The target is acidic leucine-rich nuclear phosphoprotein 32 family member B-like isoform X3.

Target sequence: MHIDELNLDNCRSTTIVGLTDEFCNLKSLSLINVGLTSLRGFPKLPNLEKLELSDNRITGGLNLLHGSPKLTHLNLSGNKIKDLDTLDPLKEFKTLKNLDLFNCDVTSIDSYREKVFNLIPSLKYLDGFDRDDKEAEDSEADDEDGNELDGEGESEGRE

Starting binder: LSLRRRRFVRRKARIEPVRVNGETKRGLIIDIEDEDGNKYRILVYEDVTTLEEAAELVREVLRAL

A model of the two together, with the target as the first chain:
């Protein structure tokens, strides 16, 4: 199936139904506010890089995402992830750079940020900030690109 | 020559509210870009509410392309 991005936000289901392995060319999938309690039925999406799952009711089963080994961005904000053990399957992703867990109970554990960064060696940004609490770059710009400097670091004014 | 087929390099699909004859329905929008940078939009006026319905509609429309 030749499709790169699929946004099914606000389409109701408690599990993954209707999404099959035939969507194998997807690079980006959004399922925000679907009502998911489980990732049961999640397809093998070998090219998937970005997965938005915010504002669901997911409690675990993150091993079910292992069919997407190129995953770089995972947003689980506003779900029911309660403890560090639930995140353990994420250590298998060699490419996972960005993880969002804001509004999950797991963010309240002692030394949350240190423990998550240590659990997932590939991770660069947690909840929008790196290990040194520097904000992640984004591509937002009035002039596009020209103002990446705000969070870039060394060169002020751009070059 | 109209026999030259377009090569599509990007396809994106989403479900969002669309208005049809004063009614609001959750329709399918597919945005397509070809190799020359031309952009096309397909709108399917179908009222979908569940994940399964939406995924099936996307699949059906994409298979027709």
């Amino acid at each position: 199936m030749h499709i790169d991005e699929l946004n099914l936000d606000n389409c109701r289901s408690t599990t993954i139904v209707g999404l099959t392995d035939e969507f194998c060319n997807l690079k980006s999938l959004s399922l925000i506010n679907v009502g998911l309690t489980s990732l049961r039925g999640f397809p093998k999406l070998p090219n998937l890089e970005k997965l938005e799952l915010s504002d669901n009711r997911i409690t675990g089963g993150l091993n079910l995402l292992h069919g997407s080994p190129k995953l770089t961005h995972l947003n689980l904000s506003g779900n029911k992830i309660k403890d560090l053990d639930t995140l353990d399957p994420l250590k298998e992703f060699k490419t996972l750079k960005n993880l969002d867990l804001f509004n999950c109970d797991v963010t309240s554990i002692d030394s949350y940020r240190e423990k998550v960064f240590n659990l997932i060696p590939s991770l660069k940004y947690l909840d929008g900030f790196d290990r040194d609490d520097k904000e992640a770059e984004d591509s937002e710009a009035d002039d596009e690109d020209g103002n990446e400097l705000d969070g870039e670091g060394e060169s002020e004014g751009r070059e | 020559l109209s026999l030259r087929r377009r090569r599509f390099v990007r396809r994106k699909a989403r479900i969002e509210p669309v208005r049809v004859n004063g009614e609001t329905k959750r329709g399918l929008i597919i945005d397509i870009e070809d190799e020359d940078g031309n952009k096309y939009r397909i709108l399917v006026y179908e009222d979908v509410t569940t994940l399964e319905e939406a995924a099936e509609l996307v699949r059906e429309v994409l298979r027709a392309l």

All structures and binding effects here are computed, so however plausible they look, they remain unmeasured predictions.

## Candidate 1

Next to the starting design, K12->H + R26->S + T49->M is predicted to bind much worse. H12 trades a salt bridge to target E5 for a hydrogen bond. S26 cannot reach target D9 and N10 as the arginine does, and M49 loses a backbone hydrogen bond to target R12. Any of these losses may matter. The start remains the working design.

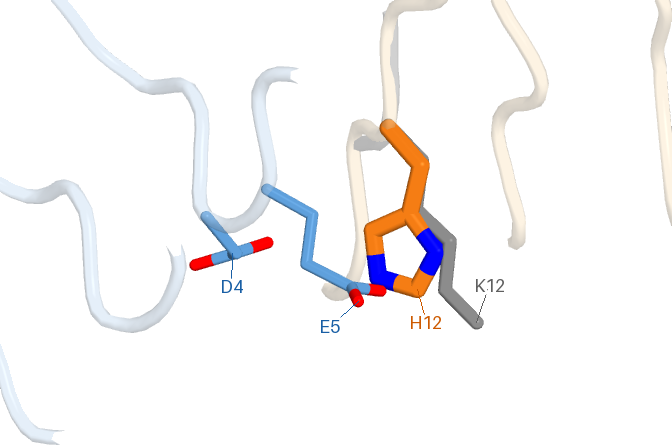
K12->H beside target D4 and E5, with the old side chain gray, the new one orange and target residues blue. The close-ups each come from a single predicted structure, whose polar contacts are dashed; the text follows the consensus of the predictions, so the two can differ.

## Candidate 2

The thing to know about A13->T + I15->V + A54->L is that it greatly weakens the predicted interaction. The binder's first strand keeps its backbone pairing with target E5 and N7. T13 adds contact with target I3 and L6, V15 shifts from target C11 to L8, and L54 touches both L8 and C11. The added contacts do not explain the result, though larger side chains at 13 and 54 may crowd the interface.

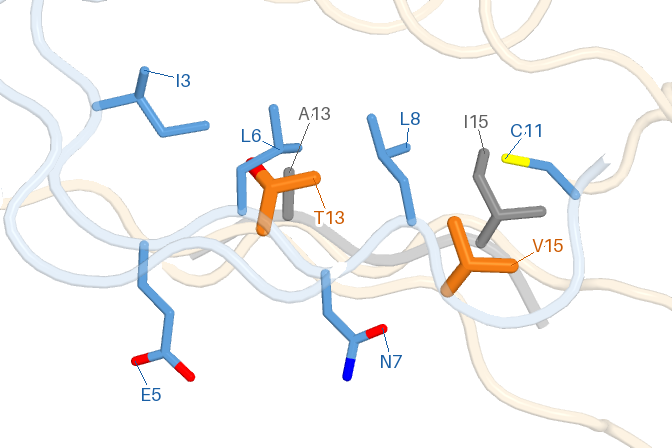
A13->T and I15->V with target I3, E5, L6, N7, L8 and C11.

## Candidate 3

Modelling K12->R + T50->S + L62->V suggests essentially unchanged binding. R12 lies against target E5 without the lysine's salt bridge, and the shorter V62 keeps target M1 but loses I3. Position 50 stays peripheral. The salt bridge therefore looks dispensable, and the working design stands.

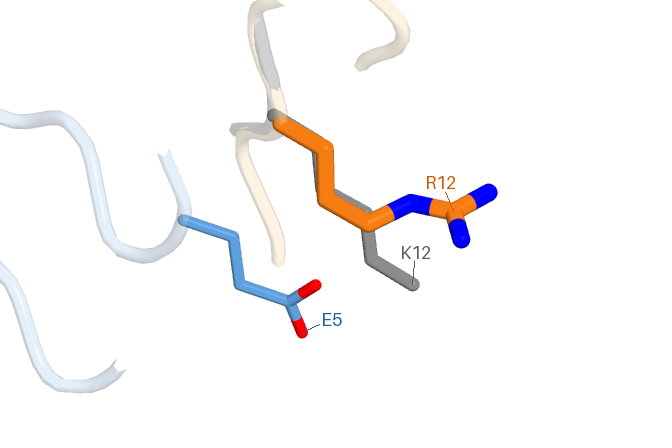
K12->R beside target E5.

## Candidate 4

Compared with the working design, S2->N + E56->R + L62->M is expected to bind about equally well. Binder positions 2 and 56 stay clear of the target. M62, hydrophobic like leucine, still covers target M1, and losing I3 has no evident cost. These swaps are not kept.

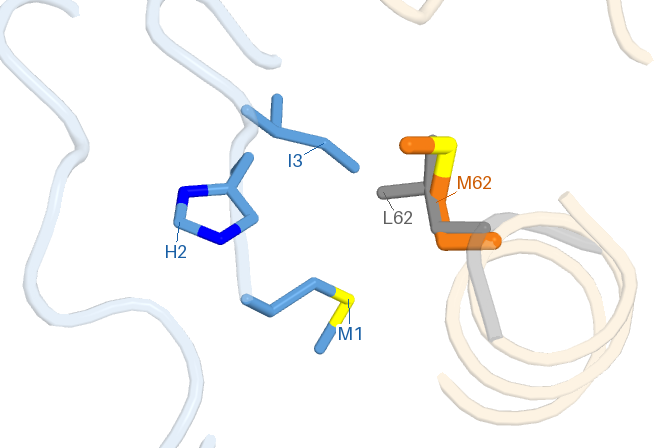
L62->M near target M1, H2 and I3.

## Candidate 5

The point about K12->R + L62->M + R63->L is that it leaves the predicted interaction much as it is. R12 again lacks the salt bridge to target E5, while M62 this time reaches both target M1 and I3. L63 gives up only a glancing contact with M1. Nothing is carried forward.

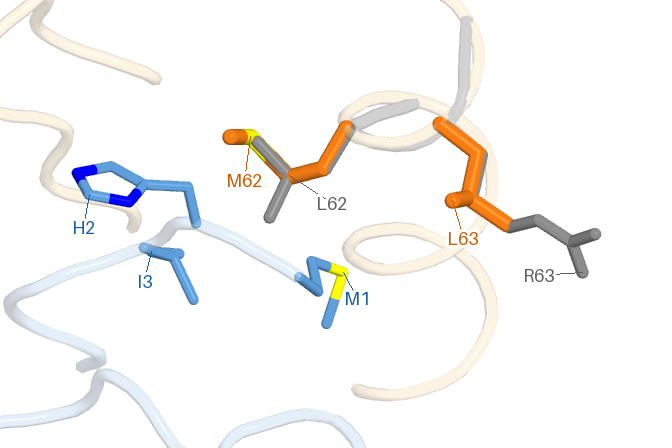
L62->M and R63->L near target M1, H2 and I3.

## Candidate 6

Evaluating V9->P + K39->R + L43->I suggests better binding. Where V9 only grazes target D4, P9 rests against target H2 and forms a hydrogen bond to it through the backbone. Proline restricts the backbone and may hold this loop in a useful shape. Positions 39 and 43 make no lasting target contact, so proline is the likeliest contributor, though it is not tested alone. All three swaps enter the working design.

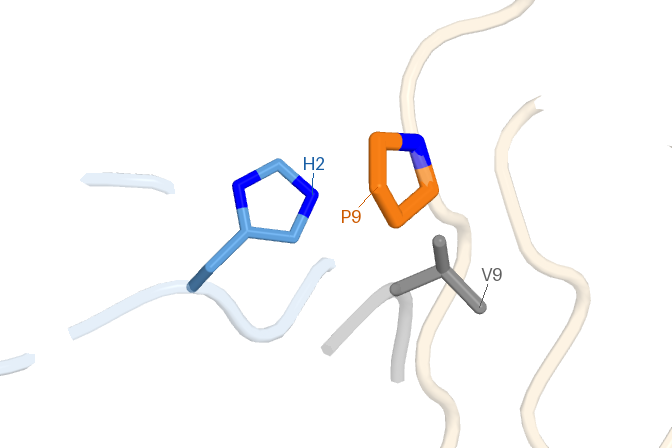
V9->P beside target H2.

## Candidate 7

Next to the new working design, V20->H + E46->K + A55->V is predicted to bind about as well. Binder positions 20 and 46 lie outside the interface. On the helix, V55 keeps alanine's contacts with target G18 and L19 and adds F23, while binder A54 loses target L8. A little extra bulk seems to fit at 55, but the swaps are not adopted.

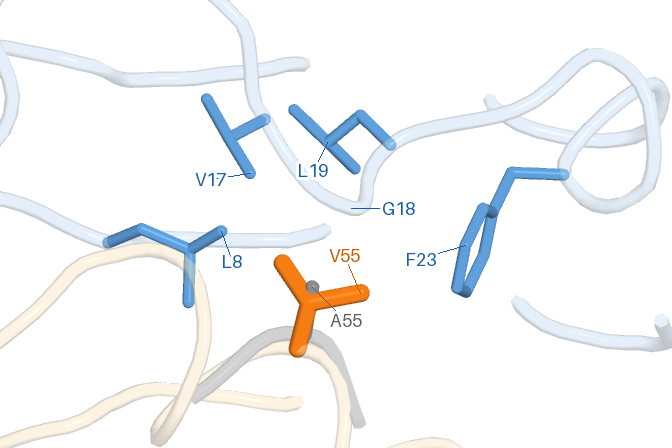
A55->V with target L8, V17, G18, L19 and F23.

## Candidate 8

What R14->Q + R26->N + R41->N does is weaken the predicted interaction. Q14 still meets target N7, and position 41 has no steady contact either way. N26, however, loses the arginine's hydrogen bonds to the backbone of target D9 and N10, and binder K12 loses its salt bridge. As in candidate 1, a shorter side chain at 26 is a suspect. Removing three positive charges may also be unhelpful against such an acidic target.

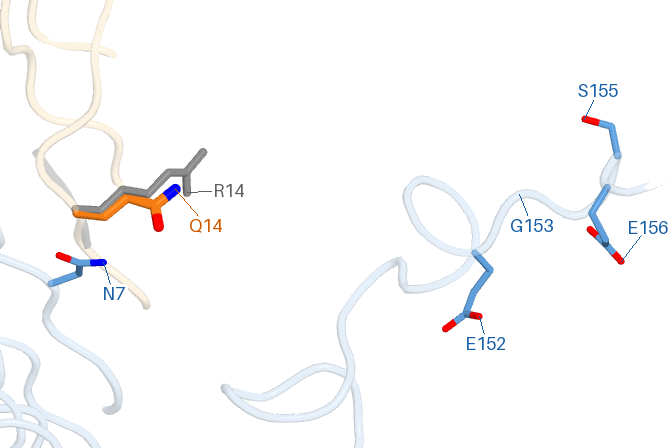
R14->Q with target N7, E152, G153, S155 and E156.

## Candidate 9

The calculation for R26->Q + L51->I + A55->Q suggests far poorer binding. Glutamine also fails to replace the contacts of R26. I51 reaches further hydrophobic target residues, L19, L31 and V34, but loses the backbone hydrogen bond to target R12. Q55 brings a polar amide up to target F23 and leaves L19. Binder E52, A54 and V58 lose contacts too, which suggests that the helix sits less well.

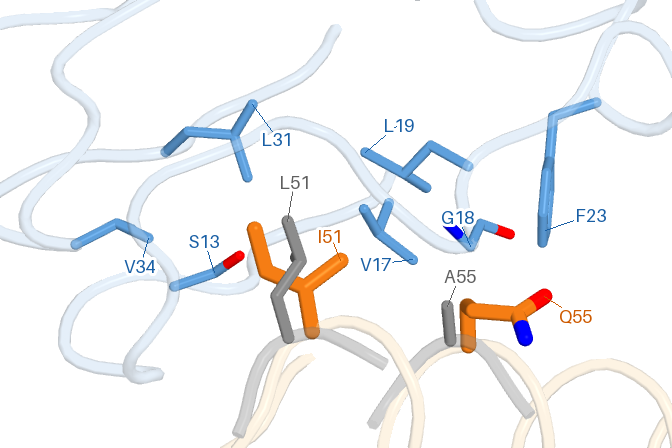
L51->I and A55->Q with target S13, V17, G18, L19, F23, L31 and V34.

## Candidate 10

Against the working design, R11->K + L51->I + A54->G is expected to bind about equally well. K11 loses contact with target H2 but preserves the backbone hydrogen bonds to D4 and E5. Here I51 keeps its backbone bond to target R12 and nestles among L8, C11, S13, I16 and V34, while G54 largely withdraws from L8. Isoleucine can thus be accommodated at 51, which points toward the other swaps, or their combination with it, in candidate 9. The working design stays.

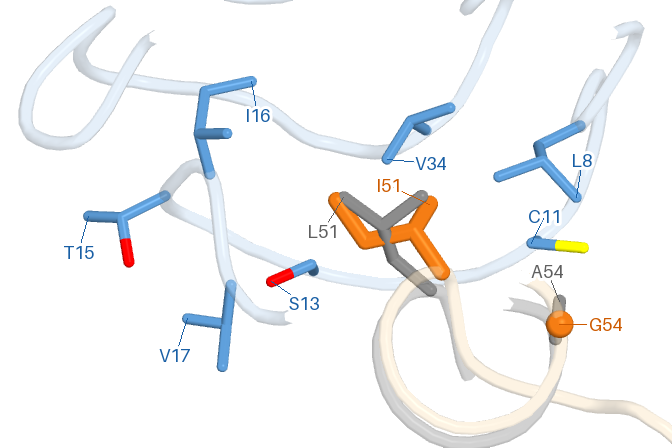
L51->I and A54->G with target L8, C11, S13, T15, I16, V17 and V34.

## Candidate 11

The thing to know about R10->W + A54->G + R59->A is that it strengthens the predicted interaction. W10 only skims target H2 and D4, as the arginine does, and G54 mostly lets go of target L8. A59 keeps target M1 but gives up the salt bridge to E22 and a hydrogen bond to the G18 backbone. Binder L51 gains target I16. Smaller side chains may let the helix settle better, but the contacts do not clearly explain the gain. All three swaps join the working design.

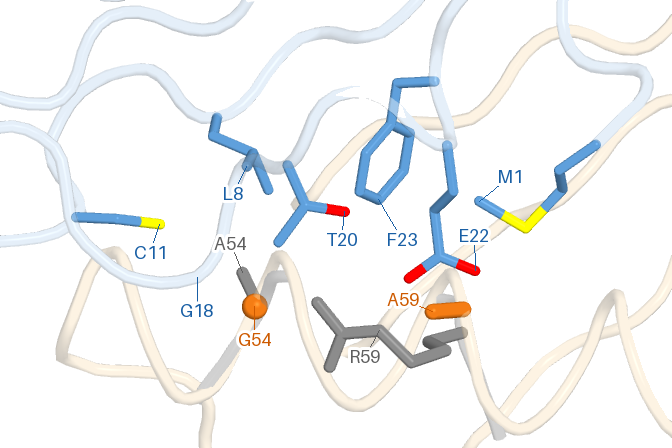
R59->A and A54->G with target M1, L8, C11, G18, T20, E22 and F23.

## Candidate 12

Modelling P9->V + W10->R + G54->A suggests poorer binding. These swaps restore three starting residues while leaving A59 in place. V9 loses proline's contact and hydrogen bond with target H2, R10 stays marginal, and A54 regains target L8. The result supports keeping P9, W10 and G54 as a group, without separating their contributions.

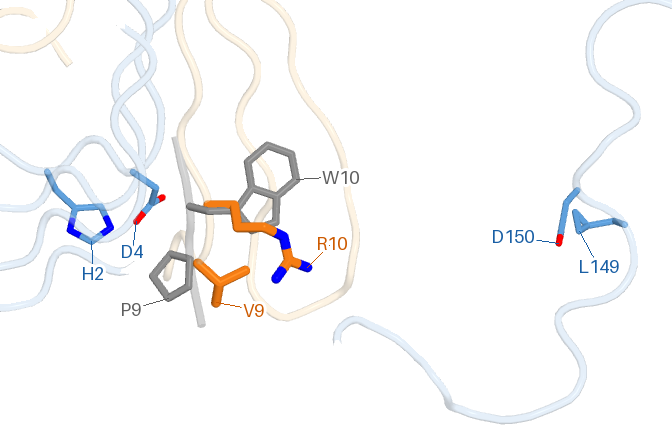
W10->R and P9->V with target H2, D4, L149 and D150.

## Candidate 13

Next to the working design, R7->K + F8->Y + L51->N is predicted to bind much worse. No reliable bound arrangement emerges, so the new contacts are unknown. In the working design, positions 7 and 8 make no steady contact, whereas L51 sits among target L8, S13, I16 and V34. Putting a polar amide into that largely hydrophobic site is the most plausible cause.

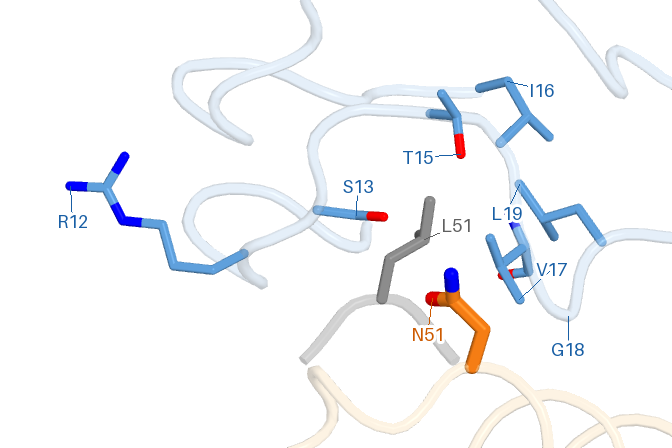
L51->N, laid onto the working design's pose, with target R12, S13, T15, I16, V17, G18 and L19.

## Candidate 14

The point about R7->K + R11->E + L62->Q is that it sharply weakens the predicted interaction. K7 stays off the target. E11 keeps the strand's backbone bonds but places a negative charge near target D4 and E5. Q62 hydrogen-bonds to the target H2 backbone, yet sets a polar group against hydrophobic M1 and I3. Either mismatch could be costly. Binder P9 also loses target H2, and binder A59 loses M1.

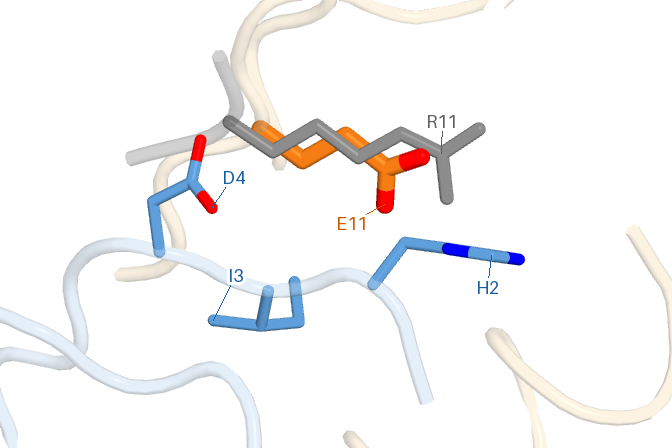
R11->E beside target H2, I3 and D4.

## Candidate 15

Evaluating R7->S + R14->Y + E33->R suggests roughly unchanged binding. Y14 lies against target N7 as the arginine does, and positions 7 and 33 make no stable contact. Binder W10 gains target D4, E5 and K27, perhaps offsetting the hydrogen bonds lost by binder P9 and I15. Position 14 apparently does not require a charge. The working design is retained.

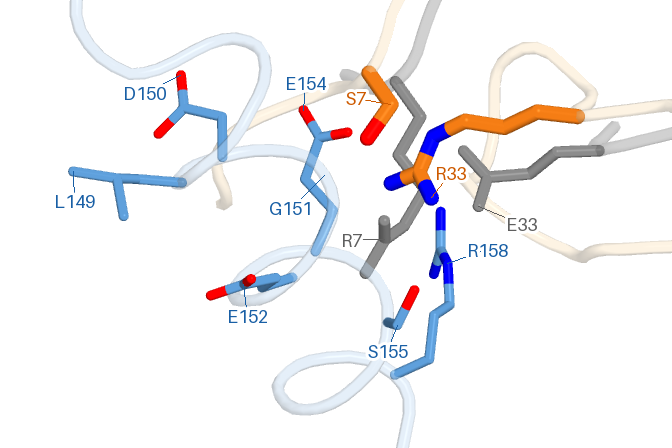
R7->S and E33->R with target L149, D150, G151, E152, E154, S155 and R158.

## Candidate 16

Compared with the working design, R5->K + A13->I + R63->P is expected to bind far worse. K5 loses only a faint contact with target E152. I13 presses against target I3 and L6, as threonine does in candidate 2, and may likewise be too bulky. P63 removes a salt bridge to target E22 and probably disturbs the helix end, since proline lacks the backbone NH for helical hydrogen bonding. Binder P9 and V58 also lose target H2 and L6, respectively.

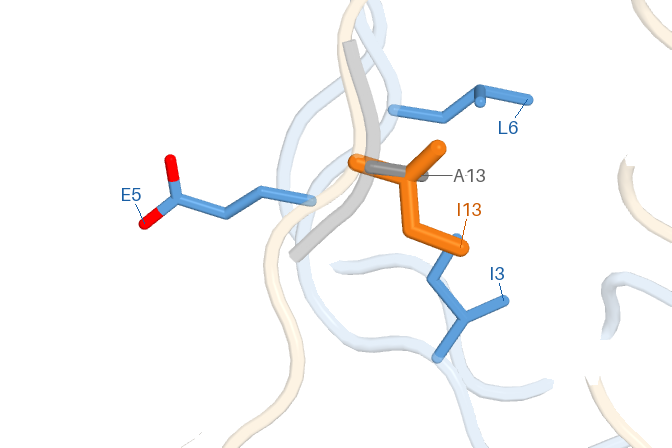
A13->I with target I3, E5 and L6.

## Candidate 17

What R11->Q + A55->L + L62->R does is greatly weaken the predicted interaction. Q11 retains the backbone pairing but removes a positive charge near target D4 and E5. L55 adds target L8 and F23, though it may overfill a space that accepts valine. R62 leaves hydrophobic target I3 and reaches the E22 backbone instead. Meanwhile, binder L51 loses target I16 and binder A59 loses M1. No single swap can be blamed.

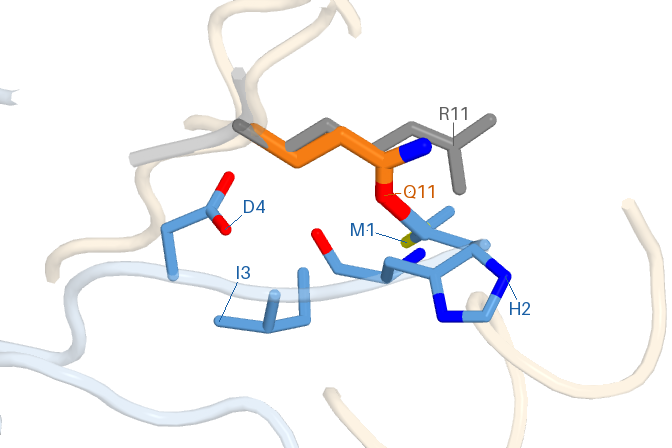
R11->Q with target M1, H2, I3 and D4.

## Candidate 18

The calculation for R14->F + R39->N + L51->R suggests far poorer binding. F14 keeps target N7, as the tolerated tyrosine does, and N39 gives up only slight contact with target D150 and G151. R51 loses all of leucine's steady contacts, including the backbone bond to target R12, and binder T49 loses its bond to R12 too. The likely reason is that a long, charged side chain cannot settle into the hydrophobic site.

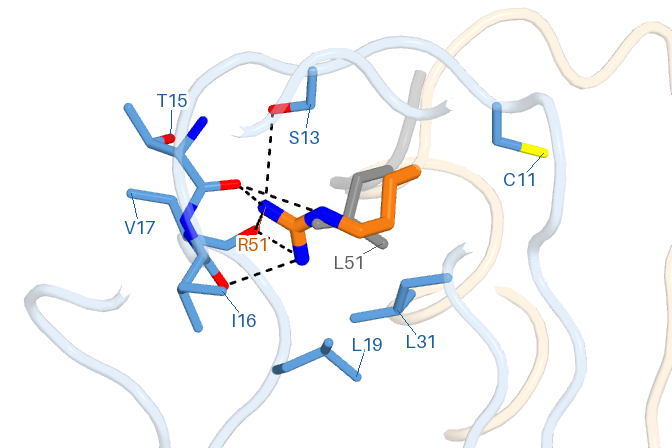
L51->R with target C11, S13, T15, I16, V17, L19 and L31.

## What the target asks of a binder

The best design is candidate 11, which has a confidently modelled interface and is predicted to bind better than the start. It carries V9->P + R10->W + K39->R + L43->I + A54->G + R59->A.

Final binder: LSLRRRRFPWRKARIEPVRVNGETKRGLIIDIEDEDGNRYRIIVYEDVTTLEEGAELVAEVLRAL

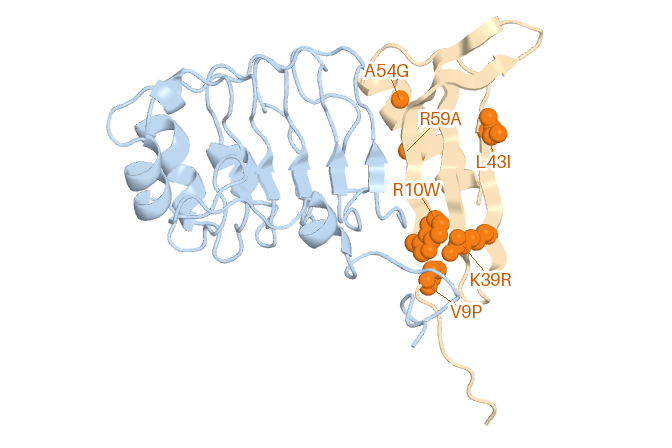
The whole final complex, with the target pale blue, the binder pale orange and side chains that differ from the start as orange spheres.

The predictions favor a binder strand that pairs through its backbone at 11, 13 and 15 with target D4, E5 and N7, preceded by proline at 9 against target H2. They prefer arginine or lysine at 11 and a small alanine at 13, while 12 accepts arginine and 14 accepts tyrosine. Arginine at 26 reaches target D9 and N10, and every shorter replacement tried loses that contact.

On the helix, the predictions favor leucine or isoleucine at 51, facing target L8, I16 and V34, with the nearby backbone bonded to target R12. Small residues suit 54, 55 and 59, valine at 58 meets target L6, and leucine, methionine or valine at 62 covers target M1.

The swaps to avoid, as inferred from candidates with several changes at once, are polar or charged side chains at 51 and 62, added bulk at 13 and 54, anything larger than valine at 55, and loss of the positive charge at 11 or the arginine at 26.